Mutating a nanobody against a Loigolactobacillus DUF2187 protein

The starting design was a nanobody modelled against a DUF2187 domain-containing protein from Loigolactobacillus, with its CDR3 lying alongside the target's backbone. All structures and binding outcomes here are computed predictions, with no affinity measurements behind them.

Target sequence: MAQSNHTAPEENEQSRRFTAGDQVQITKEQGIPDCIGTITKKYVNSALVKLEAGGKITPKIMEEINGRYVVSYRHLQKVQSEPENA

Starting nanobody: QVQLQESGGGLVQAGGSLRLSCAASGSISSDSWMTWYRQAPGKQREWVATMEGDGGKEYASSVEGRFTLSRDNAKNTVYLQMNSLKPEDTAVYYCNLFQNLVRYWGQGTQVTVSS

Predicted starting complex, target first:
């Protein structure tokens, strides 16, 4: 029987606003320009975001950071997409 | 809201040229991003080029030197001039607008480059 130990810490209010798979805009994050990405993993105060190439996220930058960046929730905003046409 | 309409696709022989247009209906913010993507059958959608609101232009390495972005603000239209086309450029090309935390997609236009 598993011990009566600690569960994972309860998500804070900012963390609850996001779910893995969400598209997000990153703004005001040191080390990278403003860009769009997709959350792949959540941490307590931050998320791992897979960045989209494009704009100021050039192929060179994508290679340097291996396409992913850890970003505080305070620098994320959800992006809404209109439905894609076929 | 904004709707996008791509045009200018078609069939062209290798070495030829096409100009794609992405016309936007509605208000376009000066700090928006207009992006071209393409998707060939069986492949993932690929970033091609981005026009930023400040006039910045960025290109994927596979098209740099051959494709050129331009914009006509009076017509709310971004153009992708595609020169020296190769069979590898064959794909459906999609226009995307990102502004005010919303992404808008066009319907796509087919580009086919025959050898």
């Amino acid at each position: 029987m598993a011990q009566s130990n600690h569960t994972a810490p309860e998500e804070n209010e900012q963390s609850r606003r996001f779910t893995a798979g969400d598209q997000v805009q990153i703004t005001k994050e040191q080390g990278i320009p403003d860009c769009i990405g997709t959350i792949t993993k959540k941490y307590v105060n931050s998320a791992l975001v897979k960045l989209e190439a494009g704009g100021k996220i050039t192929p060179k930058i994508m290679e340097e950071i291996n396409g992913r960046y850890v970003v505080s929730y305070r620098h994320l905003q959800k992006v809404q997409s209109e439905p894609e046409n076929a | 809201q904004v709707q996008l309409q791509e045009s200018g696709g078609g069939l062209v022989q290798a070495g030829g040229s096409l100009r794609l247009s992405c016309a936007a209906s509605g208000s376009i913010s000066s700090d928006s991003w207009m992006t071209w993507y393409r998707q060939a059958p069986g492949k993932q959608r690929e970033w091609v080029a981005t026009m930023e609101g400040d006039g910045g232009k960025e290109y994927a390495s596979s098209v740099e030197g051959r494709f050129t972005l331009s914009r006509d603000n009076a017509k709310n239209t971004v153009y992708l001039q595609m020169n020296s086309l190769k069979p590898e450029d064959t794909a459906v090309y999609y226009c995307n607008l990102f502004q005010n935390l919303v992404r808008y997609w066009g319907q796509g236009t087919q580009v086919t480059v025959s050898s």

Numbering is sequential along each chain, rather than by an antibody scheme. In CDR3, Leu101 and Arg103 made main-chain hydrogen bonds to the target's Gln80–Glu82 stretch. The binder's Trp33 and Phe98 flanked target Ile36, while CDR2 and framework Trp47 met the target's Ala53–Pro59 segment. All mutations were in the nanobody.

1. Arg103Gln replaced a CDR3 arginine that lay against target Ile36, Val79 and Ser81 and formed a salt bridge with target Glu52. Computed binding fell sharply, and the nanobody could no longer be placed reliably. Glutamine is shorter and neutral, so the arginine's reach or charge probably mattered in this setting.

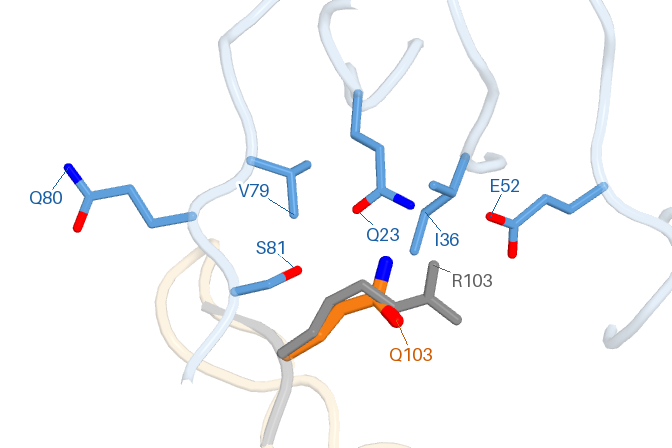
Arg103Gln, laid onto the earlier pose near target Ile36, Glu52 and Val79, with the old side chain gray, the new one orange and target residues blue. Each close-up shows one of several predicted models, with close polar atoms joined by dashes; the text goes by what most predictions agree on, which may be fewer bonds.

2. Leu101Met changed a CDR3 residue resting against target Gln25 and Gln77. The variant was inferior by the score, and its position was uncertain. Methionine is also hydrophobic, so leucine's branched, less flexible shape may have been what suited this spot.

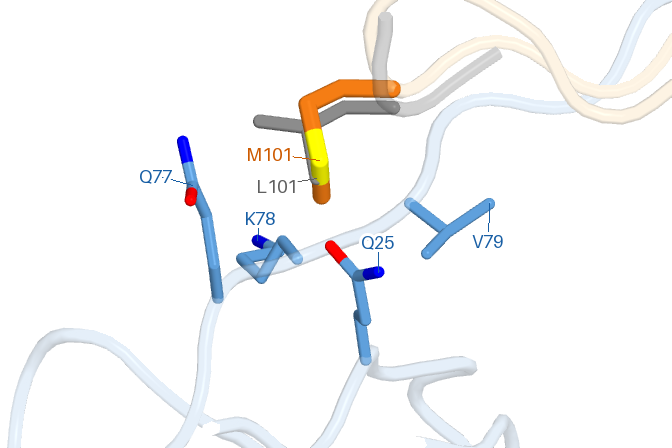
Leu101Met beside target Gln25 and Gln77.

3. Glu58Tyr/Val102Thr/Arg103Leu altered the arginine together with a CDR2 contact to target Gly55 and a CDR3 contact to target Gln80. The combination was predicted to weaken binding greatly. No dependable complex emerged, and the loss could not be assigned to one mutation.

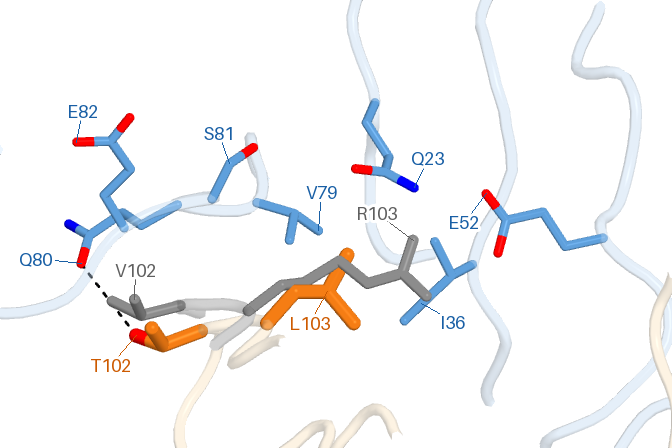
Arg103Leu and Val102Thr near target Ile36, Val79 and Gln80.

4. Leu101Gln/Val102His/Arg103Ser rewrote the CDR3 stretch facing target Gln25, Gln77 and Val79–Glu82. Computed binding went far down, leaving the arrangement unresolved. Side chains cannot make up for lost shape simply by being polar, and stripping hydrophobic surface from this stretch may have undermined its main-chain pairing.

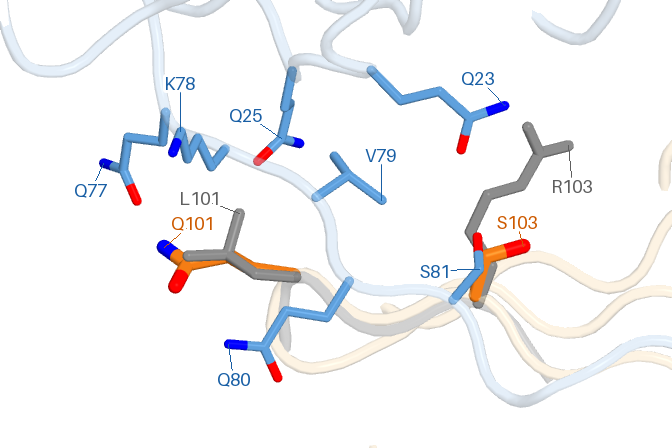
Arg103Ser and Leu101Gln, laid onto the earlier pose near target Gln25, Gln77 and Val79.

5. Trp33Asp/Tyr59Ile/Arg103Asn changed the CDR1 tryptophan covering target Asp34, Cys35 and Ile36, a CDR2 tyrosine with no regular contact, and the arginine. This design was far inferior by the score and had no trustworthy placement. It removed large side chains around target Ile36 and introduced a negative charge near target Asp34, and either could have contributed.

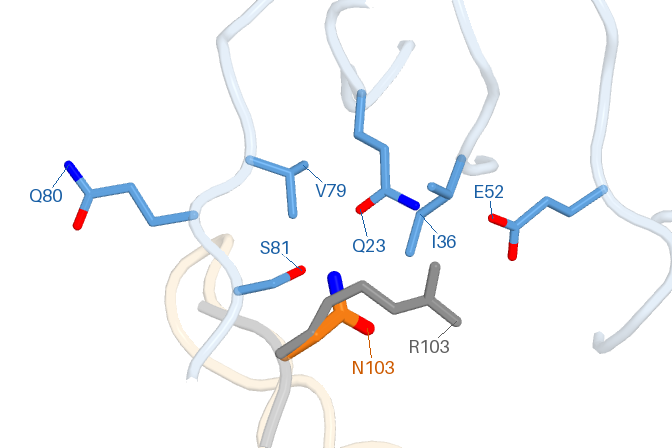
Arg103Asn, laid onto the earlier pose near target Ile36, Glu52 and Val79.

6. Glu52Asp/Leu101Ser/Arg103Leu shortened the CDR2 glutamate that formed a salt bridge and a hydrogen bond with target Lys56, and replaced the CDR3 residues facing target Gln25 and Val79. Predicted binding weakened severely, again without a settled orientation. Disturbing both loops may have left too little to hold it.

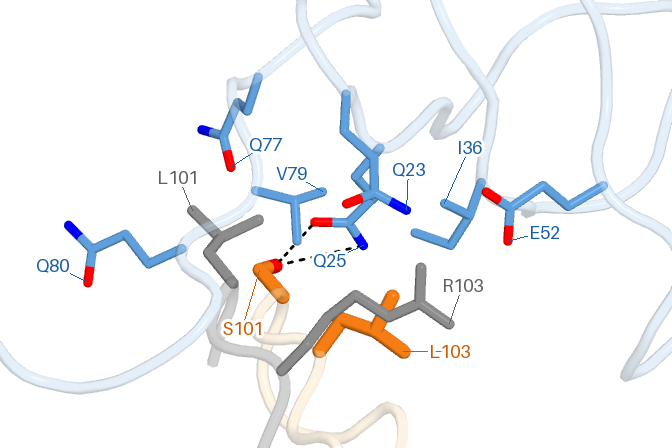
Arg103Leu and Leu101Ser near target Gln25, Ile36 and Val79.

7. Thr35Met lengthened a CDR1 residue that had no consistent contact with the target. Computed binding went up, and this became the best design so far. Met35 reached target Gly54, and the binder's Trp33 picked up target Gly55 as its Glu58 let go of it. Glycines leave the backbone exposed, so a longer nonpolar side chain plausibly filled a gap over this loop.

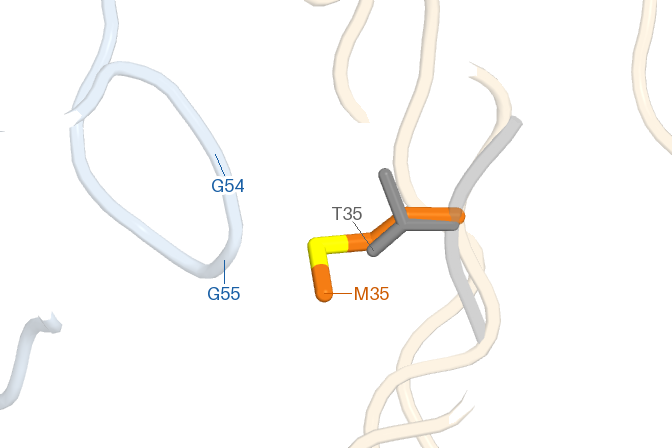
Thr35Met beside target Gly54 and Gly55.

8. Glu52Asp/Arg103Leu was tried on the Met35 design, where the binder's Glu52 leaned against target Lys56 and Arg103 still bridged to target Glu52. The pair was predicted to weaken binding considerably, and no reliable complex was found. The arginine's contacts had apparently gone without compensation.

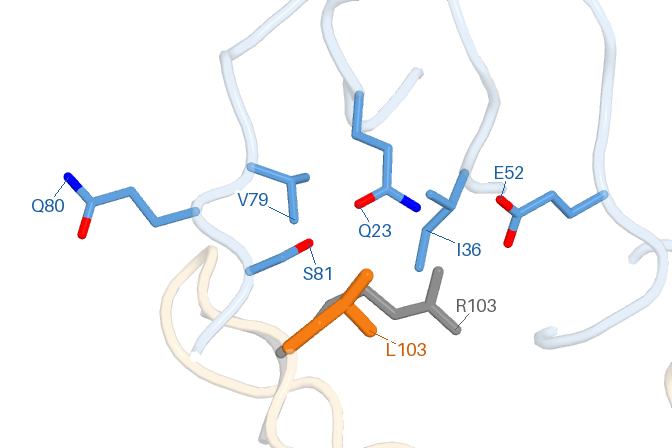
Arg103Leu near target Ile36, Glu52 and Val79.

9. Gly56Thr/Arg103Leu added a side chain at a CDR2 position with no lasting contact and again replaced the salt-bridging arginine. By the score it was much inferior, with the binding mode undetermined. The arginine's loss was the likelier cause, though the threonine was not tested separately.

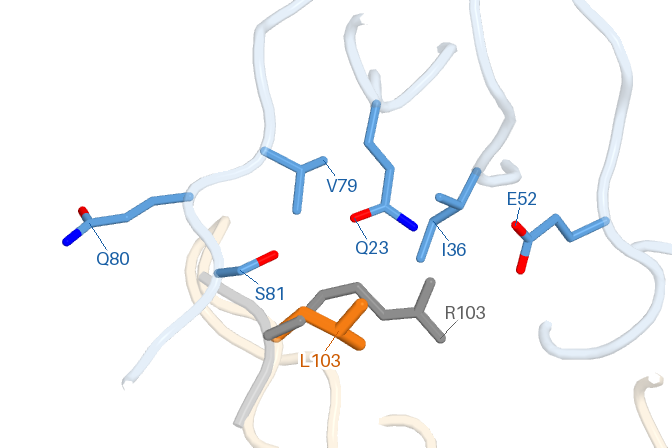
Arg103Leu with target Ile36, Val79 and Ser81.

10. Glu52Asp/Glu58Gly/Arg103Leu repeated step 8 and also removed the binder's Glu58 side chain, by then resting on target Thr58. It was predicted to strengthen binding, and all three mutations were carried forward. Asp52 and Asp54 of the binder formed salt bridges with target Lys56, and Gly58 made a main-chain hydrogen bond to target Gly55. Leu103 kept the backbone pairing with target Gln80 and Glu82, while Met35 lost its contact. Only Glu58Gly separated this variant from step 8, so it made the difference in this background. It probably let CDR2 settle closer, making the arginine dispensable.

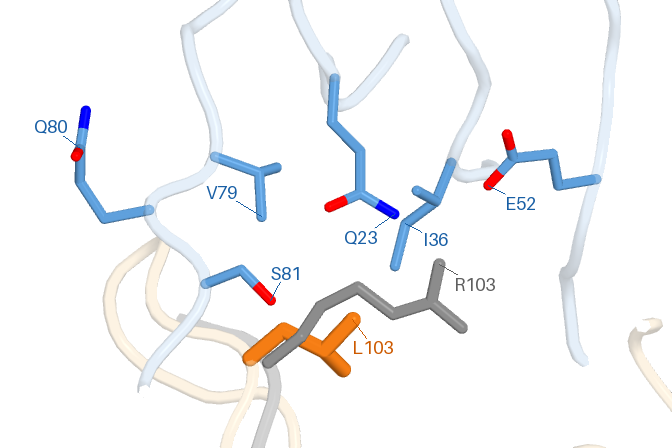
Arg103Leu alongside target Val79, Gln80 and Ser81.

11. Asp54Ile/Leu103Phe exchanged a CDR2 partner of target Lys56 and enlarged the residue whose backbone paired with target Gln80 and Glu82. Computed binding dropped. Phe103 reached target Gln23, Ile36 and Val79, but Ile54 only grazed the lysine, and the binder's Tyr104 left target Glu82. The lost salt bridge may have outweighed the added packing, or the ring may have displaced CDR3.

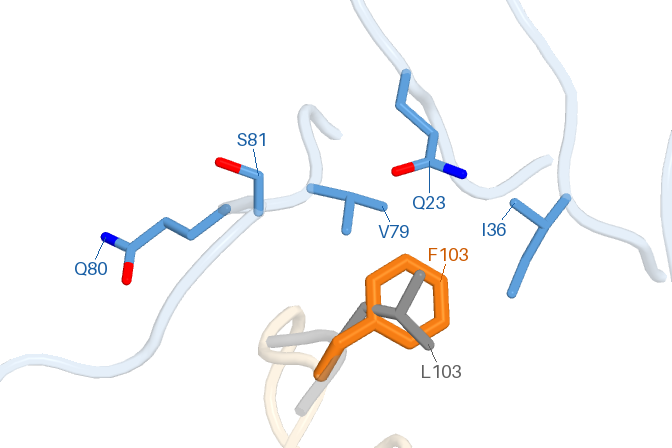
Leu103Phe near target Gln23, Ile36 and Val79.

12. Phe98Pro removed the CDR3 ring lying across target Gln25, Ile36 and Val79. The result was far inferior by the score and could not be positioned with any certainty. Proline covers much less of this largely hydrophobic patch, and it may also have distorted the loop.

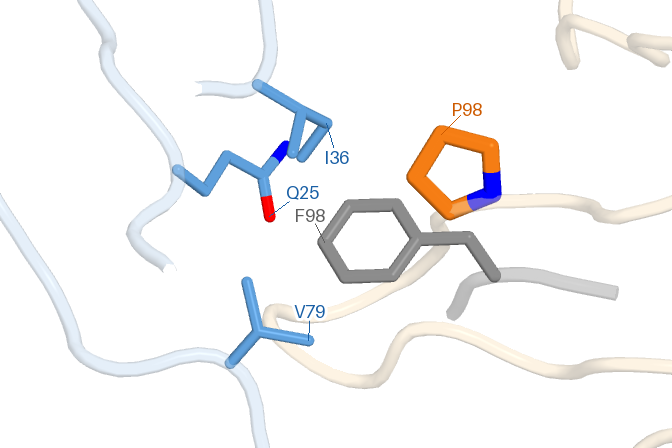
Phe98Pro facing target Gln25, Ile36 and Val79.

13. Asp52Pro/Gly58Leu/Tyr104Ser changed the binder's salt bridge to target Lys56, the glycine bonded to target Gly55, and the CDR3 tyrosine against target Glu82. Together they were predicted to weaken binding. Pro52 and Leu58 both touched the lysine but could not complement its charge, and Ser104 scarcely reached Glu82. A main-chain bond from the binder's Lys57 to target Gly55 also disappeared, suggesting a looser CDR2 fit despite some new contacts nearby.

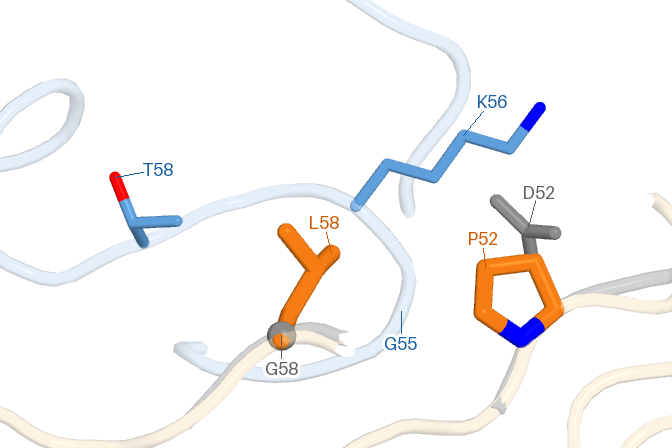
Gly58Leu and Asp52Pro near target Gly55, Lys56 and Thr58, with the old binder laid onto the new pose.

14. Thr50Arg/Asp54Gly/Lys57Arg altered CDR2 residues that respectively touched target Gly54 and Gly55, bridged to target Lys56, and bonded to the Gly55 backbone. Computed binding went down steeply. Arg50 gained a hydrogen bond to the target's Gly54 backbone, but the other new residues made no sustained contact, and the binder's Asp52 lost its salt bridge too. A more positive CDR2 was probably a poor match for the target's lysine.

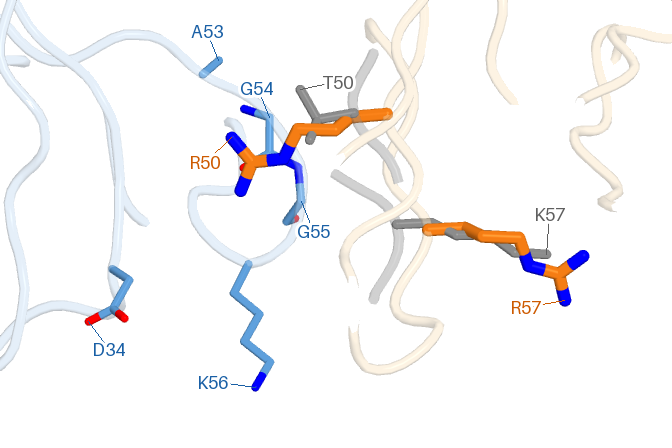
Thr50Arg and Lys57Arg near target Gly54, Gly55 and Lys56.

15. Gly56Thr/Val102Tyr enlarged a CDR2 glycine that just brushed target Gly55 and a CDR3 valine then touching target Glu82. This variant was superior by the score and became the best design so far. The pose shifted: Thr56 lay against target Lys56 and hydrogen-bonded to it, Tyr102 spanned target Gln80 and Pro83, and the binder's Trp47 gained target Gly54 and Thr58. Aromatic rings sit well against proline, though either mutation could have driven the gain. The threonine's fate in step 9 evidently depended on its background.

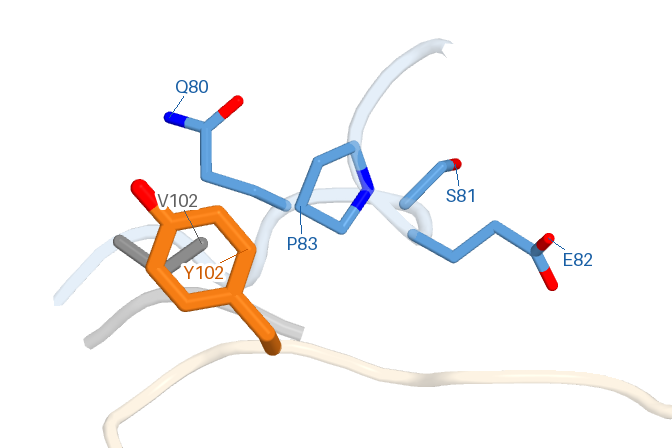
Val102Tyr beside target Gln80, Glu82 and Pro83.

16. Gly58Leu/Leu103Ile changed a glycine in marginal contact with target Thr58 and Pro59, and the leucine against target Val79. Predicted binding was much weaker. Ile103 kept the backbone pairing and added target Ser81, while Leu58 met target Lys56, but the binder's Trp47 lost target Glu52 and Met62. As in step 13, bulk at binder position 58 may have hindered close approach, although it was never tested alone.

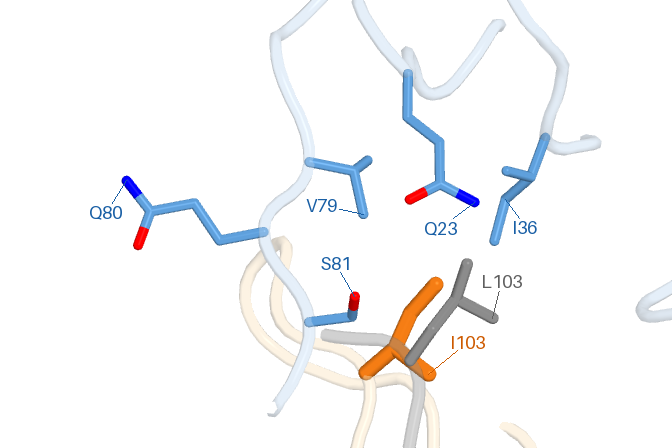
Leu103Ile near target Val79, Gln80 and Ser81.

17. Tyr104Phe removed the hydroxyl from the ring resting against target Glu82. Computed binding was essentially unchanged, and the tyrosine was retained. Phe104 made the same contact, suggesting that the hydroxyl added little.

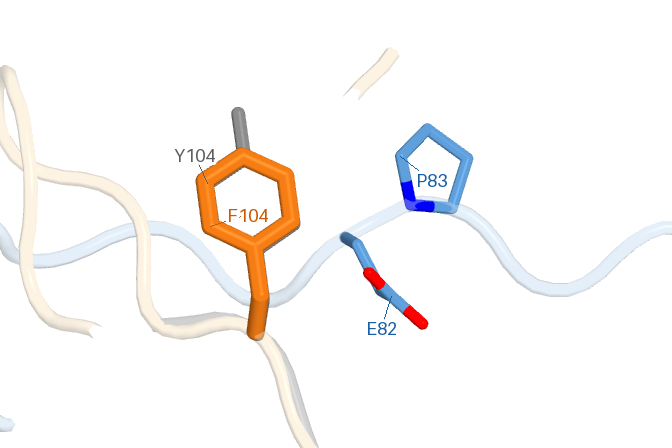
Tyr104Phe beside target Glu82 and Pro83.

The best design overall came from step 15 and carried Thr35Met/Glu52Asp/Gly56Thr/Glu58Gly/Val102Tyr/Arg103Leu. It was far superior to the start by the score, and its interface was predicted with confidence.

Final nanobody: QVQLQESGGGLVQAGGSLRLSCAASGSISSDSWMMWYRQAPGKQREWVATMDGDGTKGYASSVEGRFTLSRDNAKNTVYLQMNSLKPEDTAVYYCNLFQNLYLYWGQGTQVTVSS

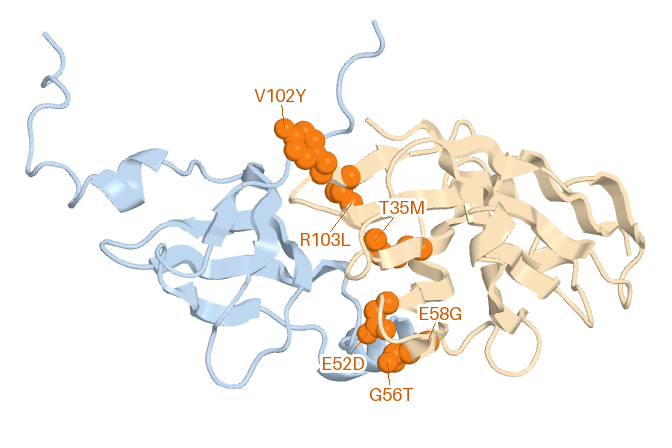
The final complex, with the target pale blue, the nanobody pale orange and side chains that differ from the start shown as orange spheres.

For this target, the predictions favor a CDR3 that pairs its backbone with target Gln80 and Glu82 through binder positions 101 and 103. Around that pairing they favor Leu101 against target Gln25 and Gln77, Phe98 over target Ile36 and Val79, and aromatic rings at binder positions 102 and 104. The binder's Trp33 and Trp47 supply broad surfaces over target Asp34–Ile36 and Glu52–Met62.

In CDR2, the favored arrangement surrounds target Lys56 with short acidic or hydroxyl side chains, namely Asp52, Asp54 and Thr56, and keeps glycine at binder position 58. In the final model, the binder's Tyr59, Ser61 and Glu64 extended these polar contacts to the target helix at Lys60 and Glu63.

The predictions argue against proline at binder position 98, replacing Leu101, and, less directly, bulk at 58 or losing the acids near target Lys56. Replacing the binder's Arg103 was tolerated only when Glu58 was gone too, so a mutation in one loop should be judged together with the fit of the other.